Tuning a minibinder against a bacterial tRNA-specific adenosine deaminase

The starting design is a 65-residue helical minibinder that sets its second and third helices against a bacterial tRNA-specific adenosine deaminase. Every structure and outcome here is a model's prediction, with no experiment behind it.

Target: MNYIEKDIYFMQFALKEAQKAAMLGEIPVGALMVADSKIIARGYNQTEMLQDPTAHAEIIALTAASNYFNSKYLTNCTLYVTLEPCIMCSGALYWAQIKRLVFGATDPTRGYRRIIPFPLHPKTAVTDTILAQESHEQLIEFFKKLRNPHPTGYCG

Starting design: NFSEEDLERLYEIFKRFGMEEDYREPIRRFREAGLDDEEDQKALIYFLQGMIAIAARMRRRRQRQ

A model of the two together, with the target as the first chain:
């Protein structure tokens, strides 16, 4: 399986995590940590459930991967996330020194690239727009189905 | 720009997590990229908060093991 096929494959799992968030009334953002072509951790947005503004899918997945390896640095891991990370999460990714960031939909309002013009960590590779339309549609469908959408949520 | 008081507070926070030298590199990168207005400095603070948030979560989980 080539890199693009692998990225599509794993992003499909991140989209399933995002759907779990949606079913619980959370903004549908999902994340997956992969090492050696194996899913080693998952996460989905839980900011409302936990009443914790840092409980983003990325943070949850990073924390779980750290527990899996018993390590603060995740230099052999790829994070798949359905939406472009915000500034806070980009700081977390920088600290964890992940090998690759792969994200789906761009976020021109709250995404880290709105402000940060340089790579997160010098050694972190970034791939974008993997299943971006699917991620975008999932978010639109979520907000459409809310009778009274909340102004609070993932990345604002 | 950070005041001297802000820099001292940042140092103490990062020192608590054994990260006392790690906050300087993001500050340098923002400065070199010309990101020095109020919005850019707020973004830098959020970036640093993300570093602290993940470090704190990783430290708590390891201590429980």
């Amino acid at each position: 399986m080539n890199y693009i096929e692998k990225d599509i494959y794993f992003m499909q799992f991140a989209l399933k995590e995002a759907q779990k968030a949606a079913m619980l009334g959370e903004i549908p953002v999902g994340a997956l940590m992969v090492a050696d072509s194996k899913i080693i951790a998952r996460g989905y947005n839980q900011t409302e459930m936990l009443q914790d503004p840092t409980a983003h899918a990325e943070i949850i997945a990073l924390t779980a991967a750290s527990n899996y390896f018993n390590s603060k640095y995740l230099t052999n891991c790829t994070l798949y996330v359905t939406l472009e990370p915000c500034i806070m999460c980009s700081g977390a990714l920088y600290w964890a020194q992940i090998k690759r960031l792969v994200f789906g939909a761009t976020d021109p309002t709250r995404g880290y690239r709105r402000i940060i013009p340089f790579p997160l960590h010098p050694k972190t590779a970034v791939t974008d727009t993997i299943l971006a339309q699917e991620s975008h549609e999932q978010l639109i469908e979520f907000f459409k189905k809310l009778r009274n959408p909340h102004p609070t949520g993932y990345c604002g | 720009n950070f005041s001297e008081e802000d820099l001292e507070r940042l140092y103490e926070i990062f020192k608590r997590f054994g990260m006392e030298e790690d906050y300087r590199e993001p500050i340098r990168r923002f400065r070199e990229a010309g990101l020095d207005d109020e919005e850019d400095q707020k973004a830098l603070i959020y970036f640093l908060q993300g570093m602290i948030a993940i470090a704190a979560r990783m430290r708590r989980r390891r201590q429980r093991q």

The binder's helix 3 lays F47, M51 and I54 along the target helix bearing G91, Y94 and W95, with salt bridges on either side: binder E39 to target R114, and binder R57 to target D52. Helix 2 reaches the target's W95, Y94 and the loop around F118. Each candidate mutates the baseline, the best binder so far.

1. Problem: Is the binder predicted to bind worse after F30L+G50L? Solution: Yes, far worse, and the model cannot place it reliably. F30 had rested against the target's I116 and F118, while G50 grazed its M88, G91 and A92. Leucine may be too small at the first site, too bulky at the second, or both.

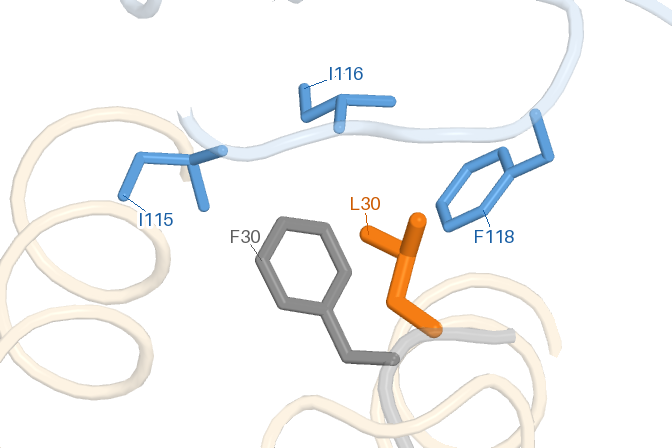
F30L is overlaid on the earlier pose near target I115, I116 and F118, with the old side chain gray, the new orange and target residues blue. Dashes in these pictures mark polar contacts in a single prediction; a bond that most other predictions lack is treated as absent in the text.

2. Problem: Would I regret ordering M19V+E25I? Solution: Probably; predicted binding gets much worse, with no dependable pose. M19 had leaned on the target's W95, and E25 brushed its Y94. Valine may lack methionine's reach, and both replacements are β-branched, which helices tend to dislike.

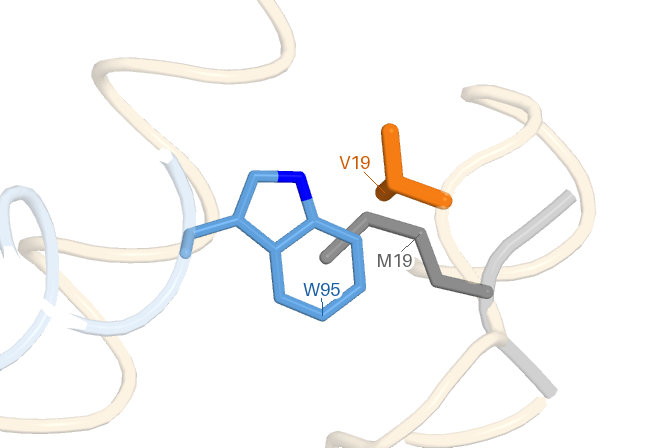
M19V is shown beside target W95.

3. Problem: Is predicted binding stronger or weaker with F47W+G50Q? Solution: Much weaker. W47 keeps the target's Y94 and I116 but leaves S90 and G91 for I87, which Q50 also meets. The binder shifts, gaining a few contacts but breaking its salt bridge to target R114. The added bulk seems to unseat helix 3.

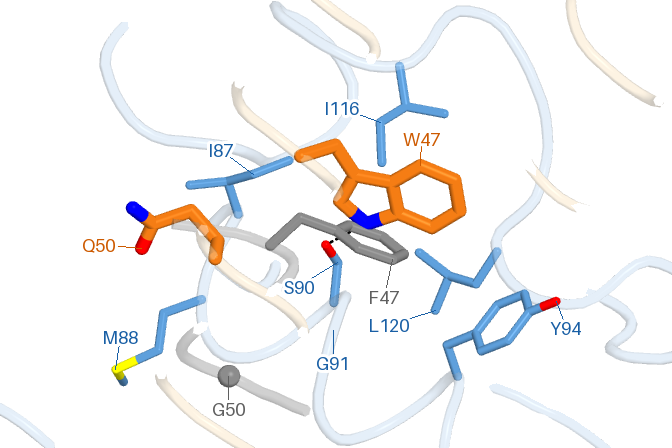
F47W+G50Q is shown among target I87, S90, G91, Y94 and I116.

4. Problem: Would ordering F47D+R57H give me a better binder? Solution: No, a far worse one is predicted, and its position is uncertain. Aspartate puts a charge where F47 met the target's largely nonpolar Y94 and I116. Histidine, shorter and mostly neutral, is unlikely to preserve R57's salt bridge to target D52 and hydrogen bond to target T54.

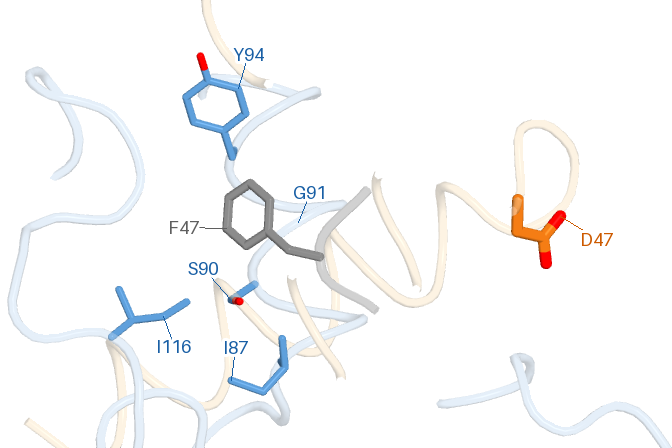
F47D is overlaid on the earlier pose near target I87, Y94 and I116.

5. Problem: Does I54L+M58Q leave the binder worse than the baseline? Solution: No, it is predicted to bind better. L54 keeps isoleucine's contacts with the target's L62, A92 and W95. Q58 lies against target S66 and K72 as methionine did, but adds hydrogen bonds to S66, W95 and the K72 backbone. An amide plausibly suits this polar edge. Both mutations join the baseline.

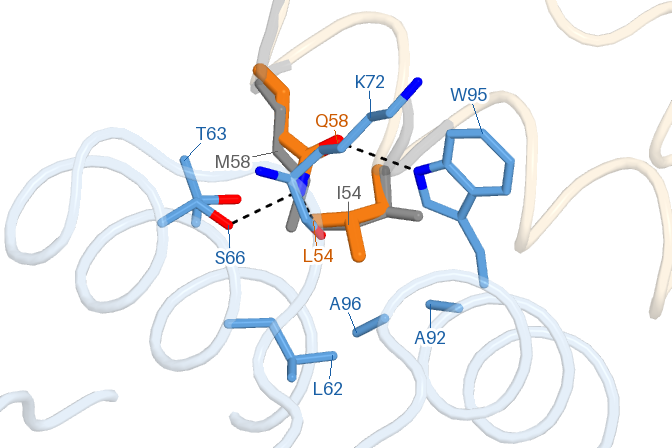
I54L+M58Q is shown with target L62, S66, K72, A92 and W95.

6. Problem: Is R29E+A33Y an order I'd regret? Solution: Probably; modelled binding drops sharply. R29 had touched the target's F118 and hydrogen-bonded to its P119 and L120 backbone, whereas E29 only skims Y94. Y33 meets target I116 and P117 in place of F118, and binder F30 loses both its partners. Together, the mutations appear to disturb the grip on this loop.

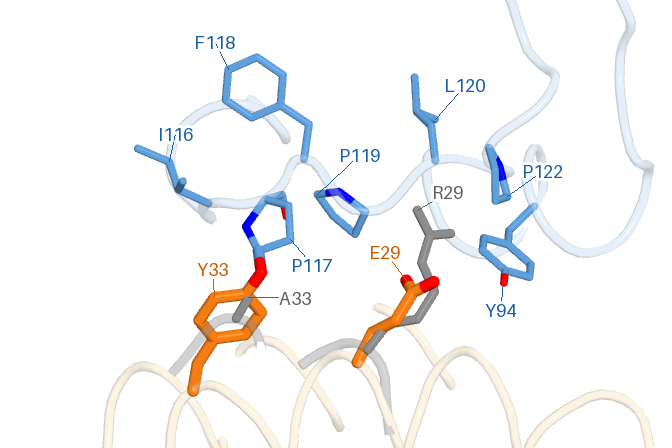
R29E+A33Y is shown along the target loop from I116 to P122.

7. Problem: Stronger or weaker: which describes predicted binding for F30V+G50F? Solution: Weaker by far, with no trustworthy pose. Valine removes the ring that met the target's I116 and F118, while phenylalanine probably crowds its G91 and A92. Every replacement of G50 has fared badly, though never alone.

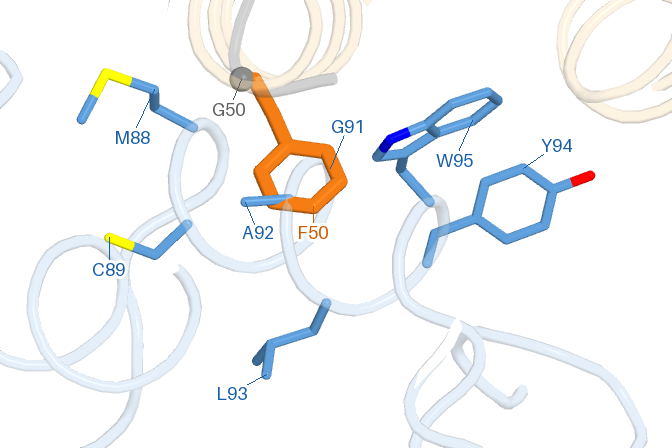
G50F is overlaid on the earlier pose near target M88, G91 and A92.

8. Problem: Would R29K+E39L give me a better binder than I have now? Solution: No, an equivalent one is expected, so the baseline stays. K29 touches the target's Y94 and F118 without arginine's backbone hydrogen bonds. L39 gives up the salt bridge to target R114 and the contact with I115. These polar links look dispensable, perhaps because water competes for them.

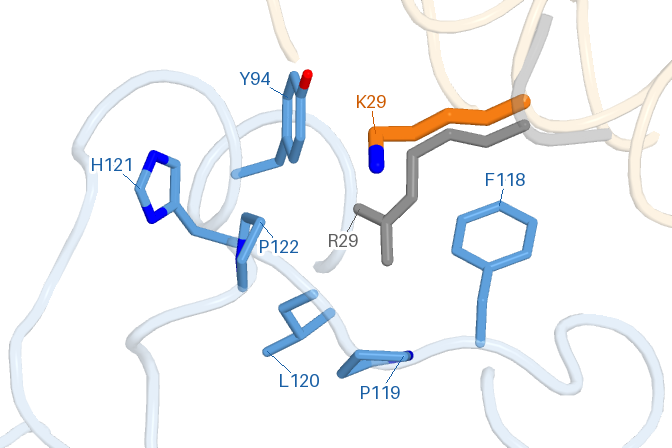
R29K is shown near target Y94, F118, P119 and L120.

9. Problem: Is binding modelled as worse after F30I+Q58M? Solution: Yes, much worse. I30 keeps the target's F118 but loses I116. M58 still meets target S66 and K72, without glutamine's hydrogen bonds, and binder R29 lets go of the loop backbone. Either mutation could be responsible.

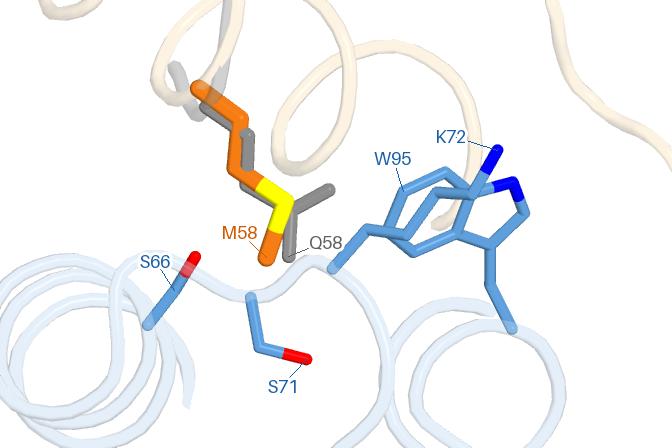
Q58M is shown near target S66, K72 and W95.

10. Problem: Would I be sorry to have ordered M51F+L54I? Solution: Probably; predicted binding falls a long way. F51 meets the same target G91, Y94 and W95, and I54 keeps leucine's partners while adding T63. Farther off, binder R29 loses its bond to target P119, and binder E39 leaves target I115. These changes hardly explain so large a drop, though stiffer side chains may fit less comfortably.

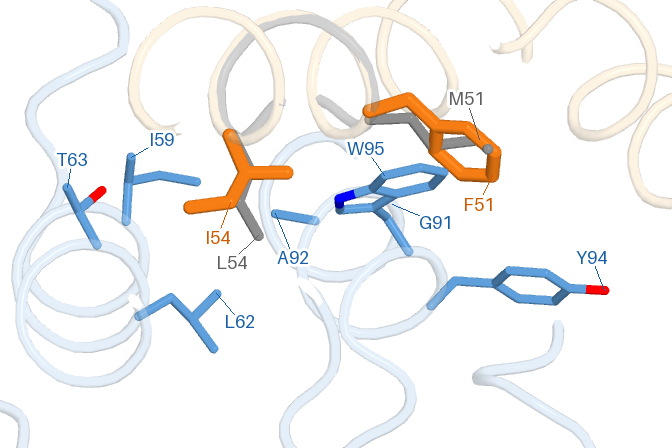
M51F+L54I is shown among target L62, T63, G91, Y94 and W95.

11. Problem: Is the prediction for P26V+A33Y stronger or weaker binding? Solution: Stronger. V26 keeps proline's contact with the target's Y94, while Y33 extends alanine's F118 contact to P117. The binder's L35, F47 and L54 gain target P117, I87 and A96, respectively. Tyrosine may cover the nonpolar loop better, but it also appeared in candidate 6, so its partner seems to matter. Both mutations enter the baseline.

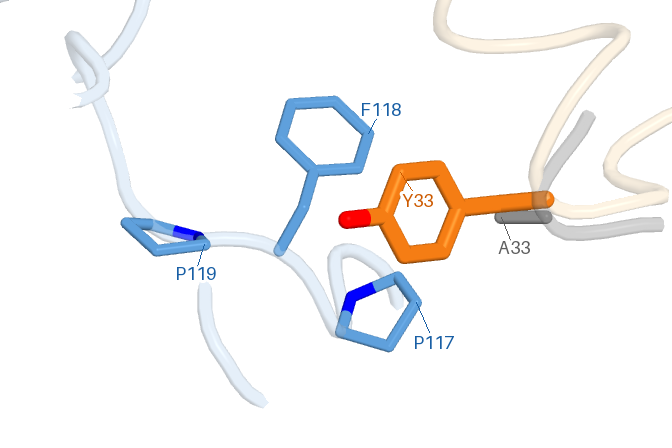
A33Y is shown beside target P117, F118 and P119.

12. Problem: Would ordering Y46A+A55G get me a better binder? Solution: No, the model expects a far worse one. A46 still reaches the target's I87, but G55 nearly loses W95, and binder L35 leaves target P117. Glycine removes a methyl group from the interface and may loosen the helix.

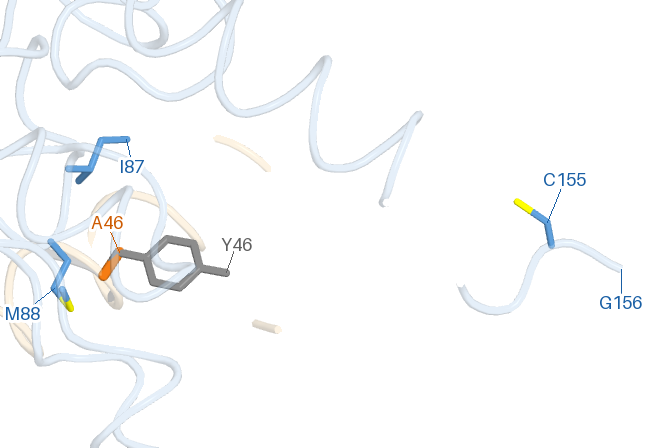
Y46A is shown near target I87 and M88.

13. Problem: Does F17L+R24D bind worse than the baseline in the model? Solution: Yes, worse. Neither position holds a lasting target contact, before or after. Yet binder L35 loses target P117, and binder F47 loses target I87 and I116, suggesting an indirect effect through the binder's fold.

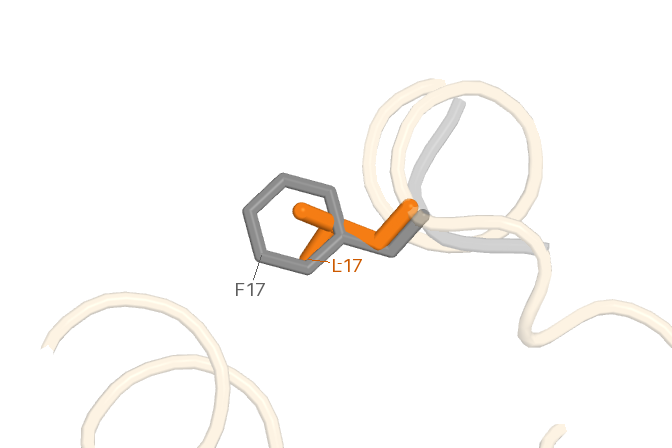
F17L is shown with no target residue close enough to draw.

14. Problem: Is D6E+Y46A something I'd regret ordering? Solution: Not really; predicted binding is about unchanged, and the baseline stands. Position 6 stays off the interface, and alanine meets the target's I87 as tyrosine did. This points to A55G as the likelier problem in candidate 12.

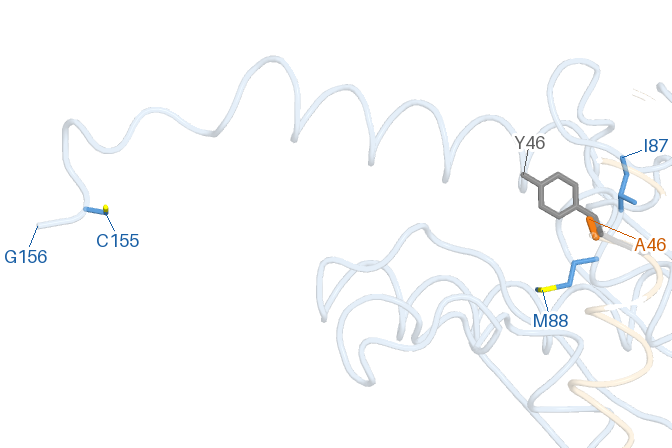
Y46A is shown beside target I87 and M88.

15. Problem: Should I expect stronger or weaker binding from I27R+R29E? Solution: Neither; the prediction is about equal, and neither mutation is kept. Position 27 has no lasting target contact, and E29 merely brushes the target's F118. Binder F47 and L54 lose target I116 and A96, respectively. R29 already lacks its backbone hydrogen bonds in this baseline, which may make it easier to replace.

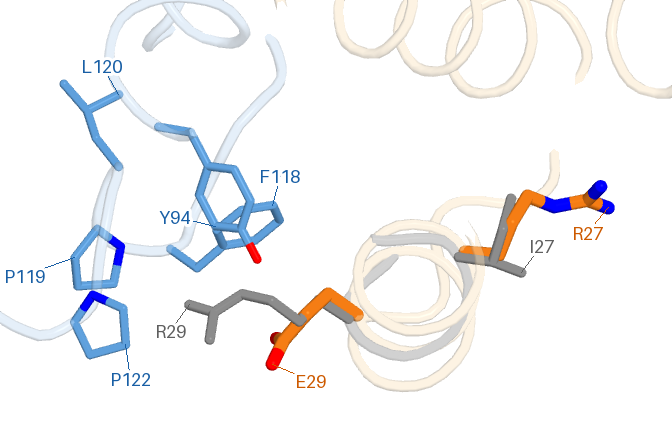
I27R+R29E is shown near target Y94, F118 and P119.

16. Problem: Would R29E+A55G give me a better binder than the baseline? Solution: No, a worse one is predicted. E29 leaves the target's F118, G55 scarcely reaches W95, and binder L35 and F47 shed contacts. Since candidate 15 tolerates R29E, suspicion again falls on the glycine.

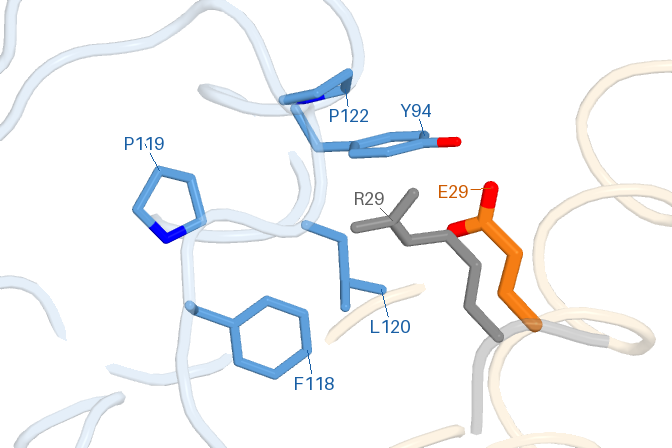
R29E is shown near target Y94, F118 and P122.

The best design is candidate 11, carrying P26V+A33Y+I54L+Q58's parent mutation M58Q. It is predicted to bind far better than the start, with a confidently modelled interface.

Final design: NFSEEDLERLYEIFKRFGMEEDYREVIRRFREYGLDDEEDQKALIYFLQGMIALAARQRRRRQRQ

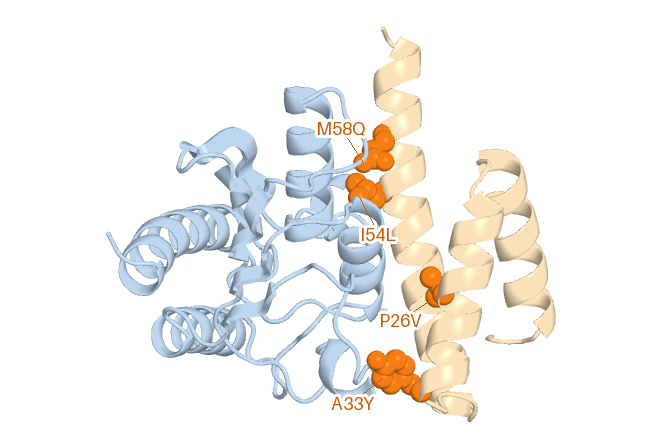
The final complex shows the target pale blue, the binder pale orange and the changed side chains as orange spheres.

The predictions favor a snug, nonpolar core over the target's G91, Y94 and W95: binder F47, M51, L54 and A55, with M19 alongside and tiny G50 leaving room. Against the target's I116 to F118 stretch, they favor aromatic F30 and Y33, the latter paired with V26. At the polar end, they favor Q58 for hydrogen bonding around target S66 and K72, and the design retains R57 opposite target D52. Binder positions 29, 39 and 46 look more forgiving.

Because the mutations come in pairs, individual preferences remain inferences. The predictions argue against shrinking F30, enlarging G50, adding charge or bulk at 47, putting a ring at 51 or placing glycine at 55. Even changes away from the interface can weaken predicted binding.